A tryptophan on a helix near the target's C-terminus is the most distinctive residue of this site, where it lies among methionines and charged side chains. The target is a response regulator from Flavobacteriaceae, possibly just one domain of it, and the binder is a 94-residue minibinder. Every structure and binding outcome here is a computational prediction, and none comes from an assay.

Target sequence: MKMEKLKILLVDDDEDDRQFFADALDSLDMNTELVQLTDGEACLEYMNLYKNDGPNLLFLDLNMPIMNGFQCLERIRQQAEFNDVTIAIYSTSGAEKDIDETFNKGANIYLKKPASFQDLKNSLRQVIKTNWTYQKNDFSKENFLLKV

Starting binder: MTPEEIIEKALRTLRSDHPEVSSLIIFDLEILRIAIRKRREHLDEPDEEGSAYAPYDFLIRMTLKDIESSVEYQPKDTQRVILEFIKDMREALQ

Co-folded model of the target and the binder:
Amino acid sequence: MKMEKLKILLVDDDEDDRQFFADALDSLDMNTELVQLTDGEACLEYMNLYKNDGPNLLFLDLNMPIMNGFQCLERIRQQAEFNDVTIAIYSTSGAEKDIDETFNKGANIYLKKPASFQDLKNSLRQVIKTNWTYQKNDFSKENFLLKV
Amino acid sequence: MTPEEIIEKALRTLRSDHPEVSSLIIFDLEILRIAIRKRREHLDEPDEEGSAYAPYDFLIRMTLKDIESSVEYQPKDTQRVILEFIKDMREALQ
Repeated sequence: MKMEKLKILLVDDDEDDRQFFADALDSLDMNTELVQLTDGEACLEYMNLYKNDGPNLLFLDLNMPIMNGFQCLERIRQQAEFNDVTIAIYSTSGAEKDIDETFNKGANIYLKKPASFQDLKNSLRQVIKTNWTYQKNDFSKENFLLKV
Repeated sequence: MTPEEIIEKALRTLRSDHPEVSSLIIFDLEILRIAIRKRREHLDEPDEEGSAYAPYDFLIRMTLKDIESSVEYQPKDTQRVILEFIKDMREALQ
């Protein structure tokens, strides 16, 4: 038997970063489906439209136009029906302020965008395994920042 | 030894004596710890097809394979610990 197909939402305004992510995810031997969106408002619209069939796992960029990742994260976590969605921050920022703020706002994992394709593949594999195994109580500040 | 005990021993040994071990391997050992626990929790549930624990069997097998494929990139002393772990786990899971 195989794990159920994992529905992944990537929210990132940078086309090159979205393509880099998509290529890395496609190269994994894992059963996934990817939906790509470009800003926080698009993310919320998608999740509300598909609230009964929404993503299991959300990768969320912080620096986006219209509605940034901090605002999007906060809005998502205000809606109880999305409590079980695993949210991985996917950002170029390594700033402790951003890591702490997103943790306090209810993100599950912080992934600093890797520069190498292999590091991105490794990171995605780690996040997906976390999504398959961890329940809310398994996430903590100690395991929040993903080590690459 | 139980699978859980084998994992705990490996984590203790690697953290104490092999601080340079890949973070990917430590991460995968933590995944195995959780997956083994959750698989056992589902064995106690009524289940006509055993479908509640089968996803964890897949995850355990996949994660052991991932650890094994990472071994060659580790220092020699660390490789020995990991290979022993893999052998012990596979025997315990038969």

In the starting model, the binder's helix 2 ran along the target from N122 to D138, while helix 3 faced the target's M1, M3, M30 and W132. Mutations always refer to the binder, and each trial was compared with the template, meaning the best design up to that point.

## Trial 1: F58Y

F58Y left predicted affinity about the same, and the template stayed. Both rings rested against the target's M3 from helix 3, and the tyrosine hydroxyl found no steady partner.

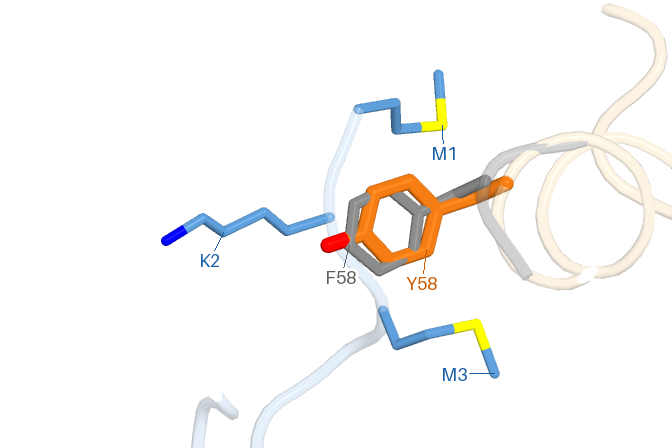
F58Y near target M1, K2 and M3, with the old side chain in gray, the new one in orange and target residues in blue. Here and below, any dashes link polar atoms that lie close in one sampled model; the description keeps to bonds found in a majority of the models.

## Trial 2: M62F

M62F outperformed the template in silico and replaced it. The methionine, on helix 3, had touched the target's M30, K129 and W132. Phenylalanine kept those neighbors and also reached R125. Lysine and arginine have long nonpolar stems, so a broad, rigid ring probably filled the space between them and the tryptophan better than a flexible chain did.

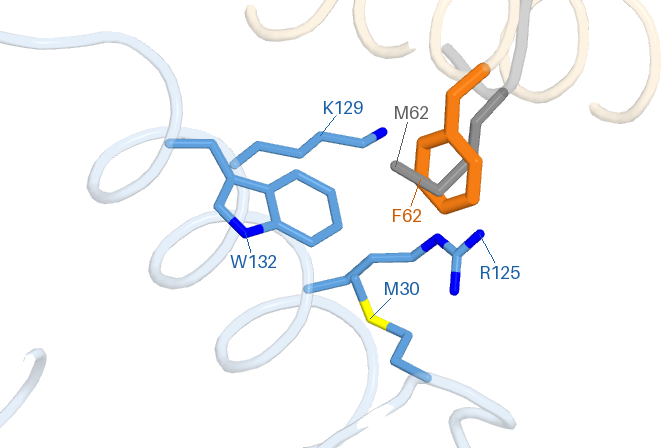
M62F with target M30, R125, K129 and W132.

## Trial 3: P55K

With P55K, predicted affinity increased, and the lysine was carried forward. Both residues lay against the target's M3, so the contacts did not explain the gain. Removing a proline may have eased the backbone of helix 3.

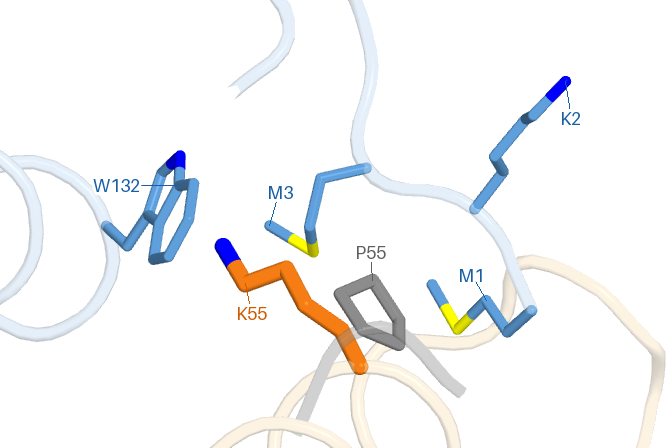
P55K beside target M1, K2, M3 and W132.

## Trial 4: L24F/F62Q

L24F/F62Q was expected to reduce affinity by a large margin and was dropped. On helix 2, F24 retained the leucine's contacts with target N122 and Q126 and added V148. Q62, however, held none of the ring's contacts with M30, R125, K129 and W132. Farther away, binder R37 lost its salt bridge to target D138, and binder K38 let go of Q135. Putting a polar amide in a nonpolar pocket was the likelier cause, although neither mutation was tested alone.

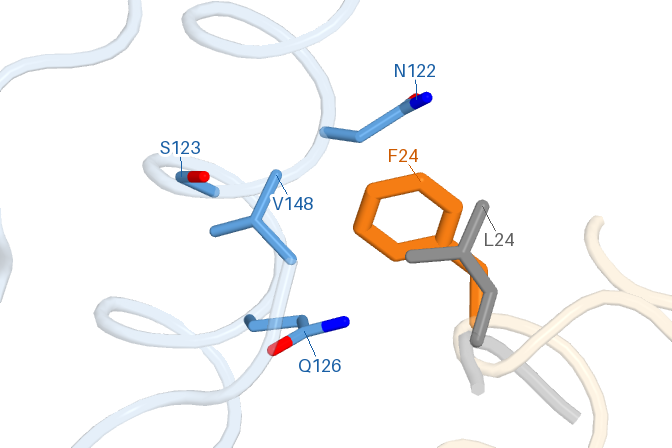
L24F with target N122, S123, Q126 and V148.

## Trial 5: D66E

Predicted affinity decreased with D66E, so aspartate stayed. Either acid formed salt bridges from helix 3 to the target's R125 and K129. The longer glutamate also leaned against R125, while the binder's F62 lost touch with that arginine. The extra methylene may have disturbed the packing around the ring without adding a new charge pair.

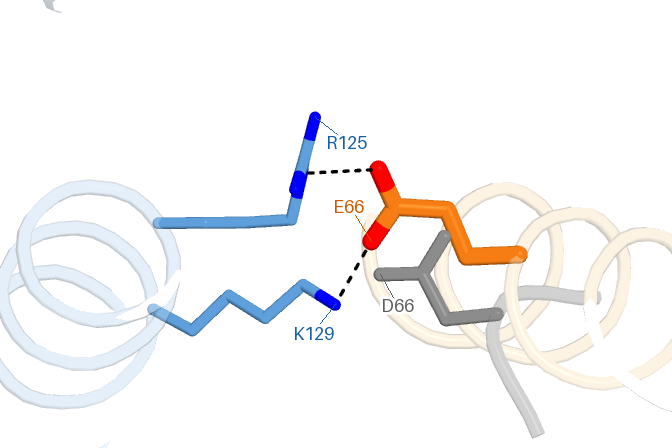
D66E facing target R125 and K129.

## Trial 6: K55Q/L59F

K55Q/L59F performed on a par with the template in silico and was not kept. Q55 only grazed the target's M1 and M3, where lysine had sat against M3. On helix 3, F59 added K129 to the leucine's contacts with W132 and T133, but binder F62 lost W132. The two rings may have competed for space, or the mutations may have offset each other.

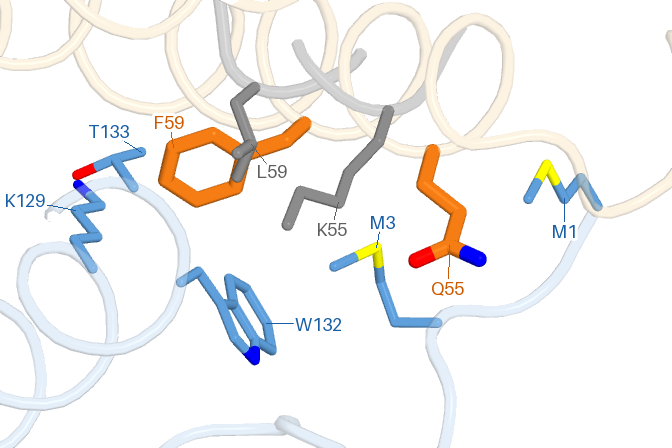
K55Q and L59F with target M1, M3, K129, W132 and T133.

## Trial 7: F58D

F58D underperformed in silico, leaving the template unchanged. Aspartate gave up most of the ring's contact with the target's M3, and a new salt bridge between binder K55 and target E4 did not compensate. A negative charge may have been unwelcome beside a methionine and near that glutamate.

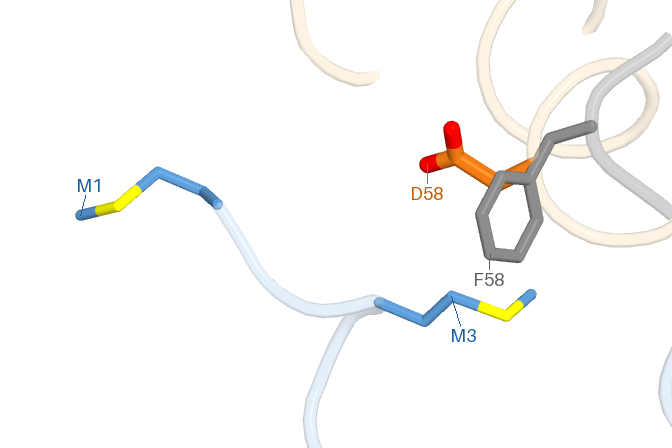
F58D near target M1 and M3.

## Trial 8: I34V

I34V was expected to enhance affinity and joined the template. Both side chains sat on helix 2 against the target's T133 and Y134, so the contacts offered no explanation. Valine is one carbon smaller and may have let the helix settle more comfortably.

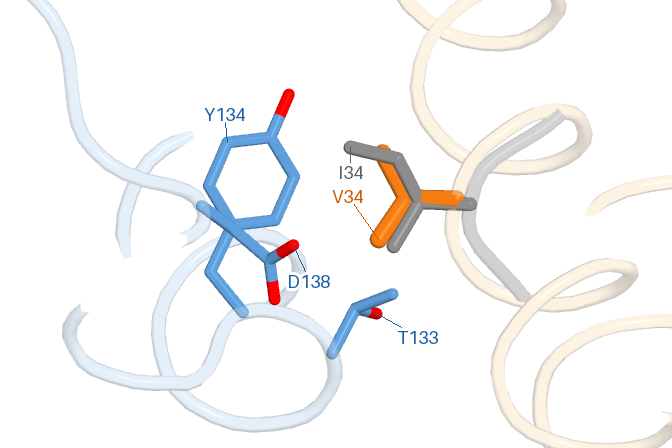
I34V with target T133, Y134 and D138.

## Trial 9: V34I/R37E

For V34I/R37E, predicted affinity decreased, and the template was retained. Isoleucine touched the target's T133 and Y134 just as valine had. E37 lost the arginine's salt bridge to target D138 and had no lasting contact of its own. An acid facing an acid plausibly hurt, but undoing I34V was already known to be unfavorable in these predictions, so the cost of the charge reversal remained uncertain.

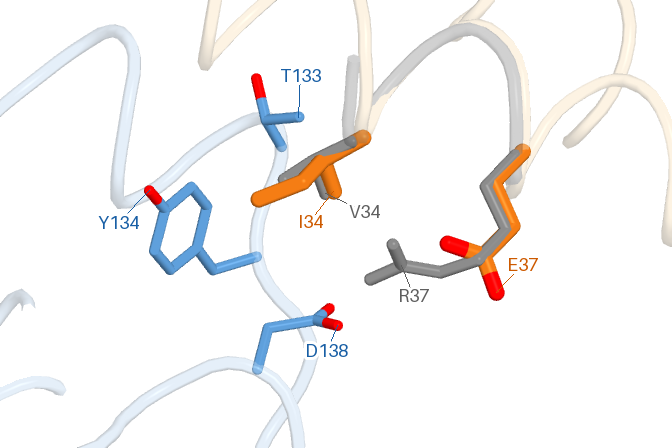
V34I and R37E with target T133, Y134 and D138.

## Trial 10: Y56F

Y56F made no clear difference to predicted affinity, and tyrosine remained. The ring on helix 3 still lay against the target's T133, but the hydrogen bond to that residue's backbone was gone. The bond was apparently worth little, perhaps because water could take its place.

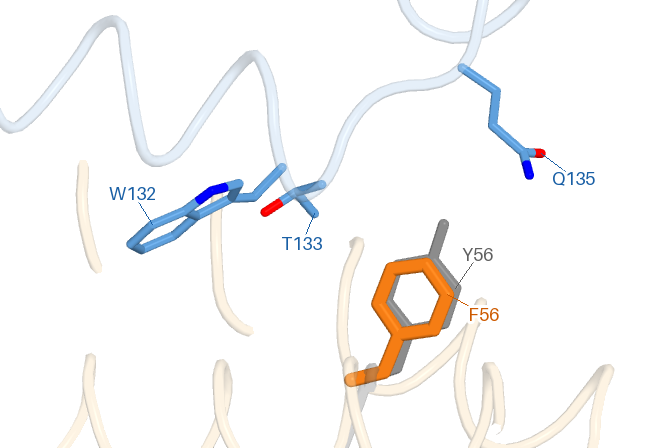
Y56F near target W132, T133 and Q135.

## Trial 11: S69D

S69D roughly matched the template in silico and was set aside. Neither residue at this helix 3 position made a persistent contact with the target, so the added charge probably faced solvent.

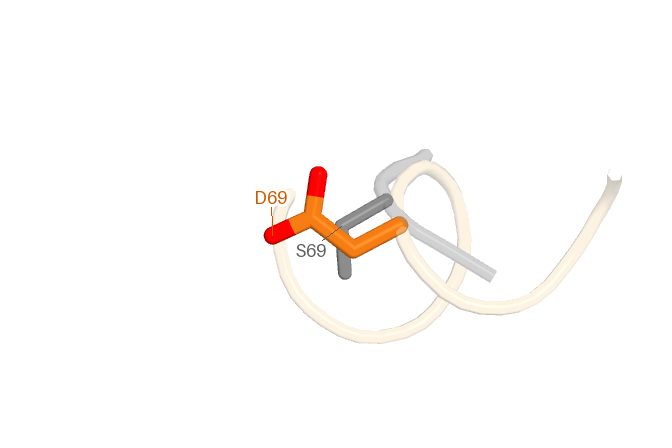
S69D, with no target residue close enough to be drawn.

## Trial 12: F58S

Predicted affinity held about level with F58S, which was not adopted. Serine only brushed the target's M3, while binder L59 picked up a contact with T133. Since serine and tyrosine were both tolerated here, the penalty for F58D more likely came from its charge than from losing the ring.

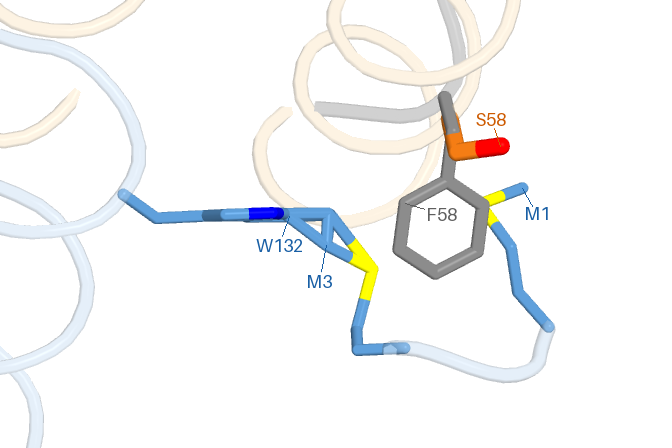
F58S near target M1, M3 and W132.

## Trial 13: F27Q

F27Q was expected to leave affinity essentially unchanged, and the template stood. From helix 2, phenylalanine had rested on the target's Q126 and L146. Glutamine kept L146 and hydrogen-bonded to Q126 and the backbone of K147. Elsewhere, binder D28 bonded to Q126, V34 reached D138, and L59 met T133. Polar groups must shed water to pair up, which may be why these additions brought no net gain.

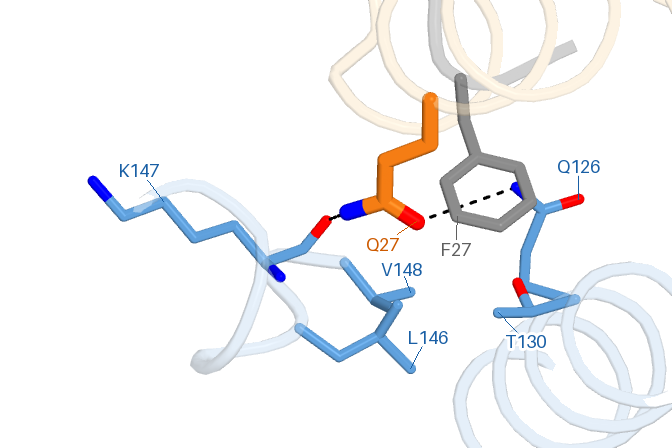
F27Q with target Q126, T130, L146, K147 and V148.

## Trial 14: F27R

F27R likewise performed about as well as the template in silico and was not carried forward. Arginine preserved the ring's contacts with target Q126 and L146 and hydrogen-bonded to the backbone of N143. Binder S23 engaged K147, including its backbone, and binder D28 bonded to Q126. The position seemed to accept aromatic, polar or basic side chains long enough to reach L146.

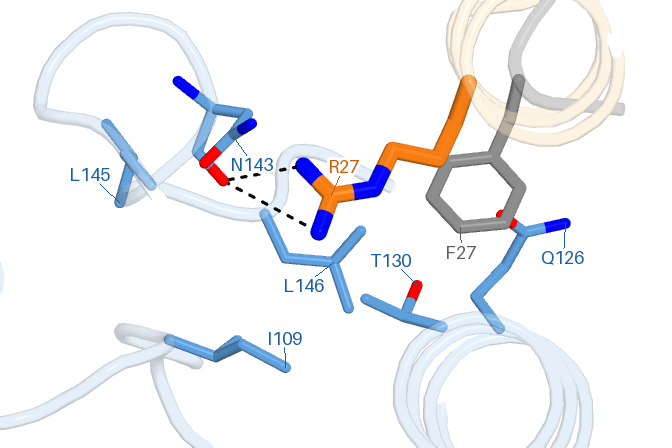
F27R with target Q126, T130, N143 and L146.

## Trial 15: V34I/F62M

V34I/F62M sharply decreased predicted affinity and was discarded. I34 kept the target's T133 and Y134, while M62 kept M30, K129 and W132 but lost R125. Binder F27 shifted from L146 to K129, K55 lost a hydrogen bond to the backbone of W132, and Y56 came away from T133. Both mutations reversed earlier gains, so each probably contributed, and the scattered changes suggested a shift in how the binder sat.

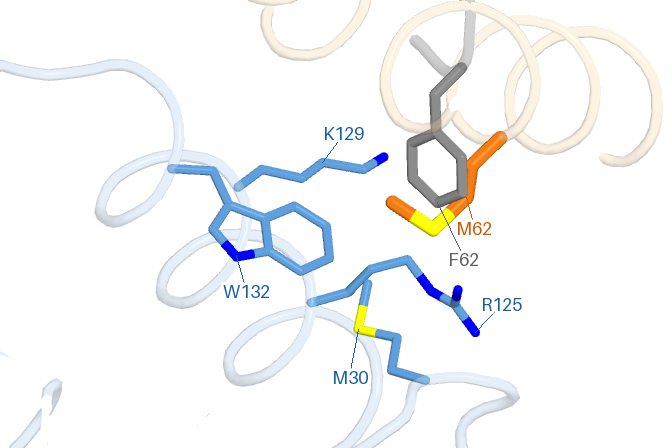
F62M with target M30, R125, K129 and W132.

## Trial 16: E49P/L59I

E49P/L59I outperformed the template in silico, and both mutations were kept. In the loop before helix 3, E49 had made no steady contact, and proline only skimmed the target's M1. I59 touched W132 as leucine had, and binder F58 now reached W132 too. A stiffer loop, one less negative charge or a better fit around the tryptophan could each have helped, but the mutations were not separated.

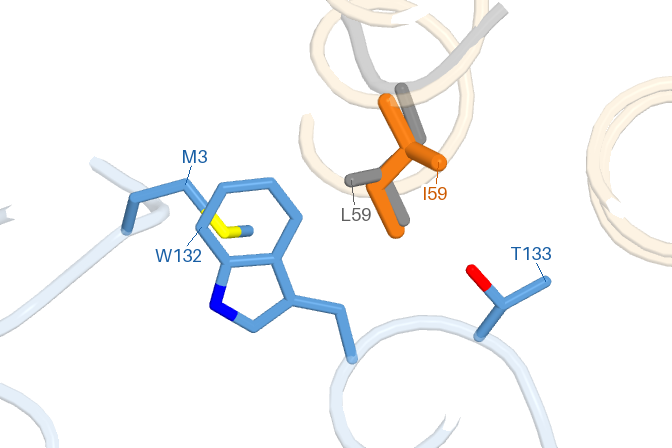
L59I with target M3, W132 and T133.

## What the predictions favor

The best design was this last one, carrying I34V/E49P/P55K/L59I/M62F. It far outperformed the starting binder in silico, and its interface was predicted with confidence.

Final binder: MTPEEIIEKALRTLRSDHPEVSSLIIFDLEILRVAIRKRREHLDEPDEPGSAYAKYDFIIRFTLKDIESSVEYQPKDTQRVILEFIKDMREALQ

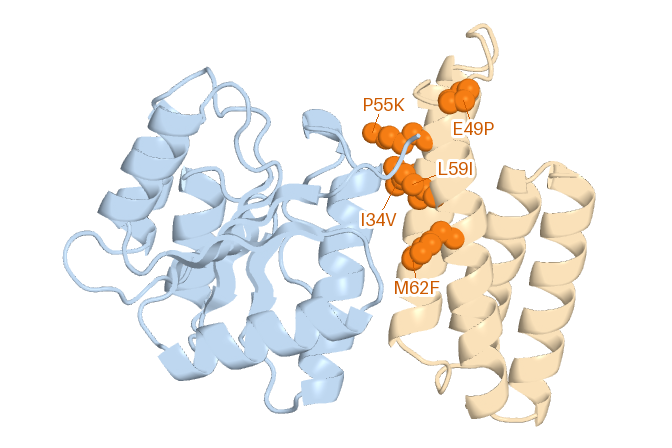
The final complex, with the target in pale blue, the binder in pale orange and the side chains that differ from the start as orange spheres.

The predictions favor nonpolar packing around the target's W132, with matching charges on either side. The clearest preference is for phenylalanine at binder position 62, among target M30, R125, K129 and W132. Beside it, they favor a hydrophobic residue at 59 and lysine over proline at 55. Isoleucine at 59 and proline at 49 are supported only as a pair.

On helix 2, valine is preferred to isoleucine at 34, against target T133 and Y134, while binder L24 and I31 cover N122, Q126 and K129. For charge, the modelled interface uses binder D28 against K129, the short acid D66 against R125 and K129, and binder R37 and K38 against D138.

Binder positions 27, 56 and 69 tolerated the substitutions tried, as did 58 when it stayed uncharged, and extra hydrogen bonds did not by themselves raise predicted affinity. The predictions argue against aspartate at 58, glutamate at 66 and methionine at 62. Less certainly, because they came with other mutations, they also argue against glutamine at 62 and an acid at 37.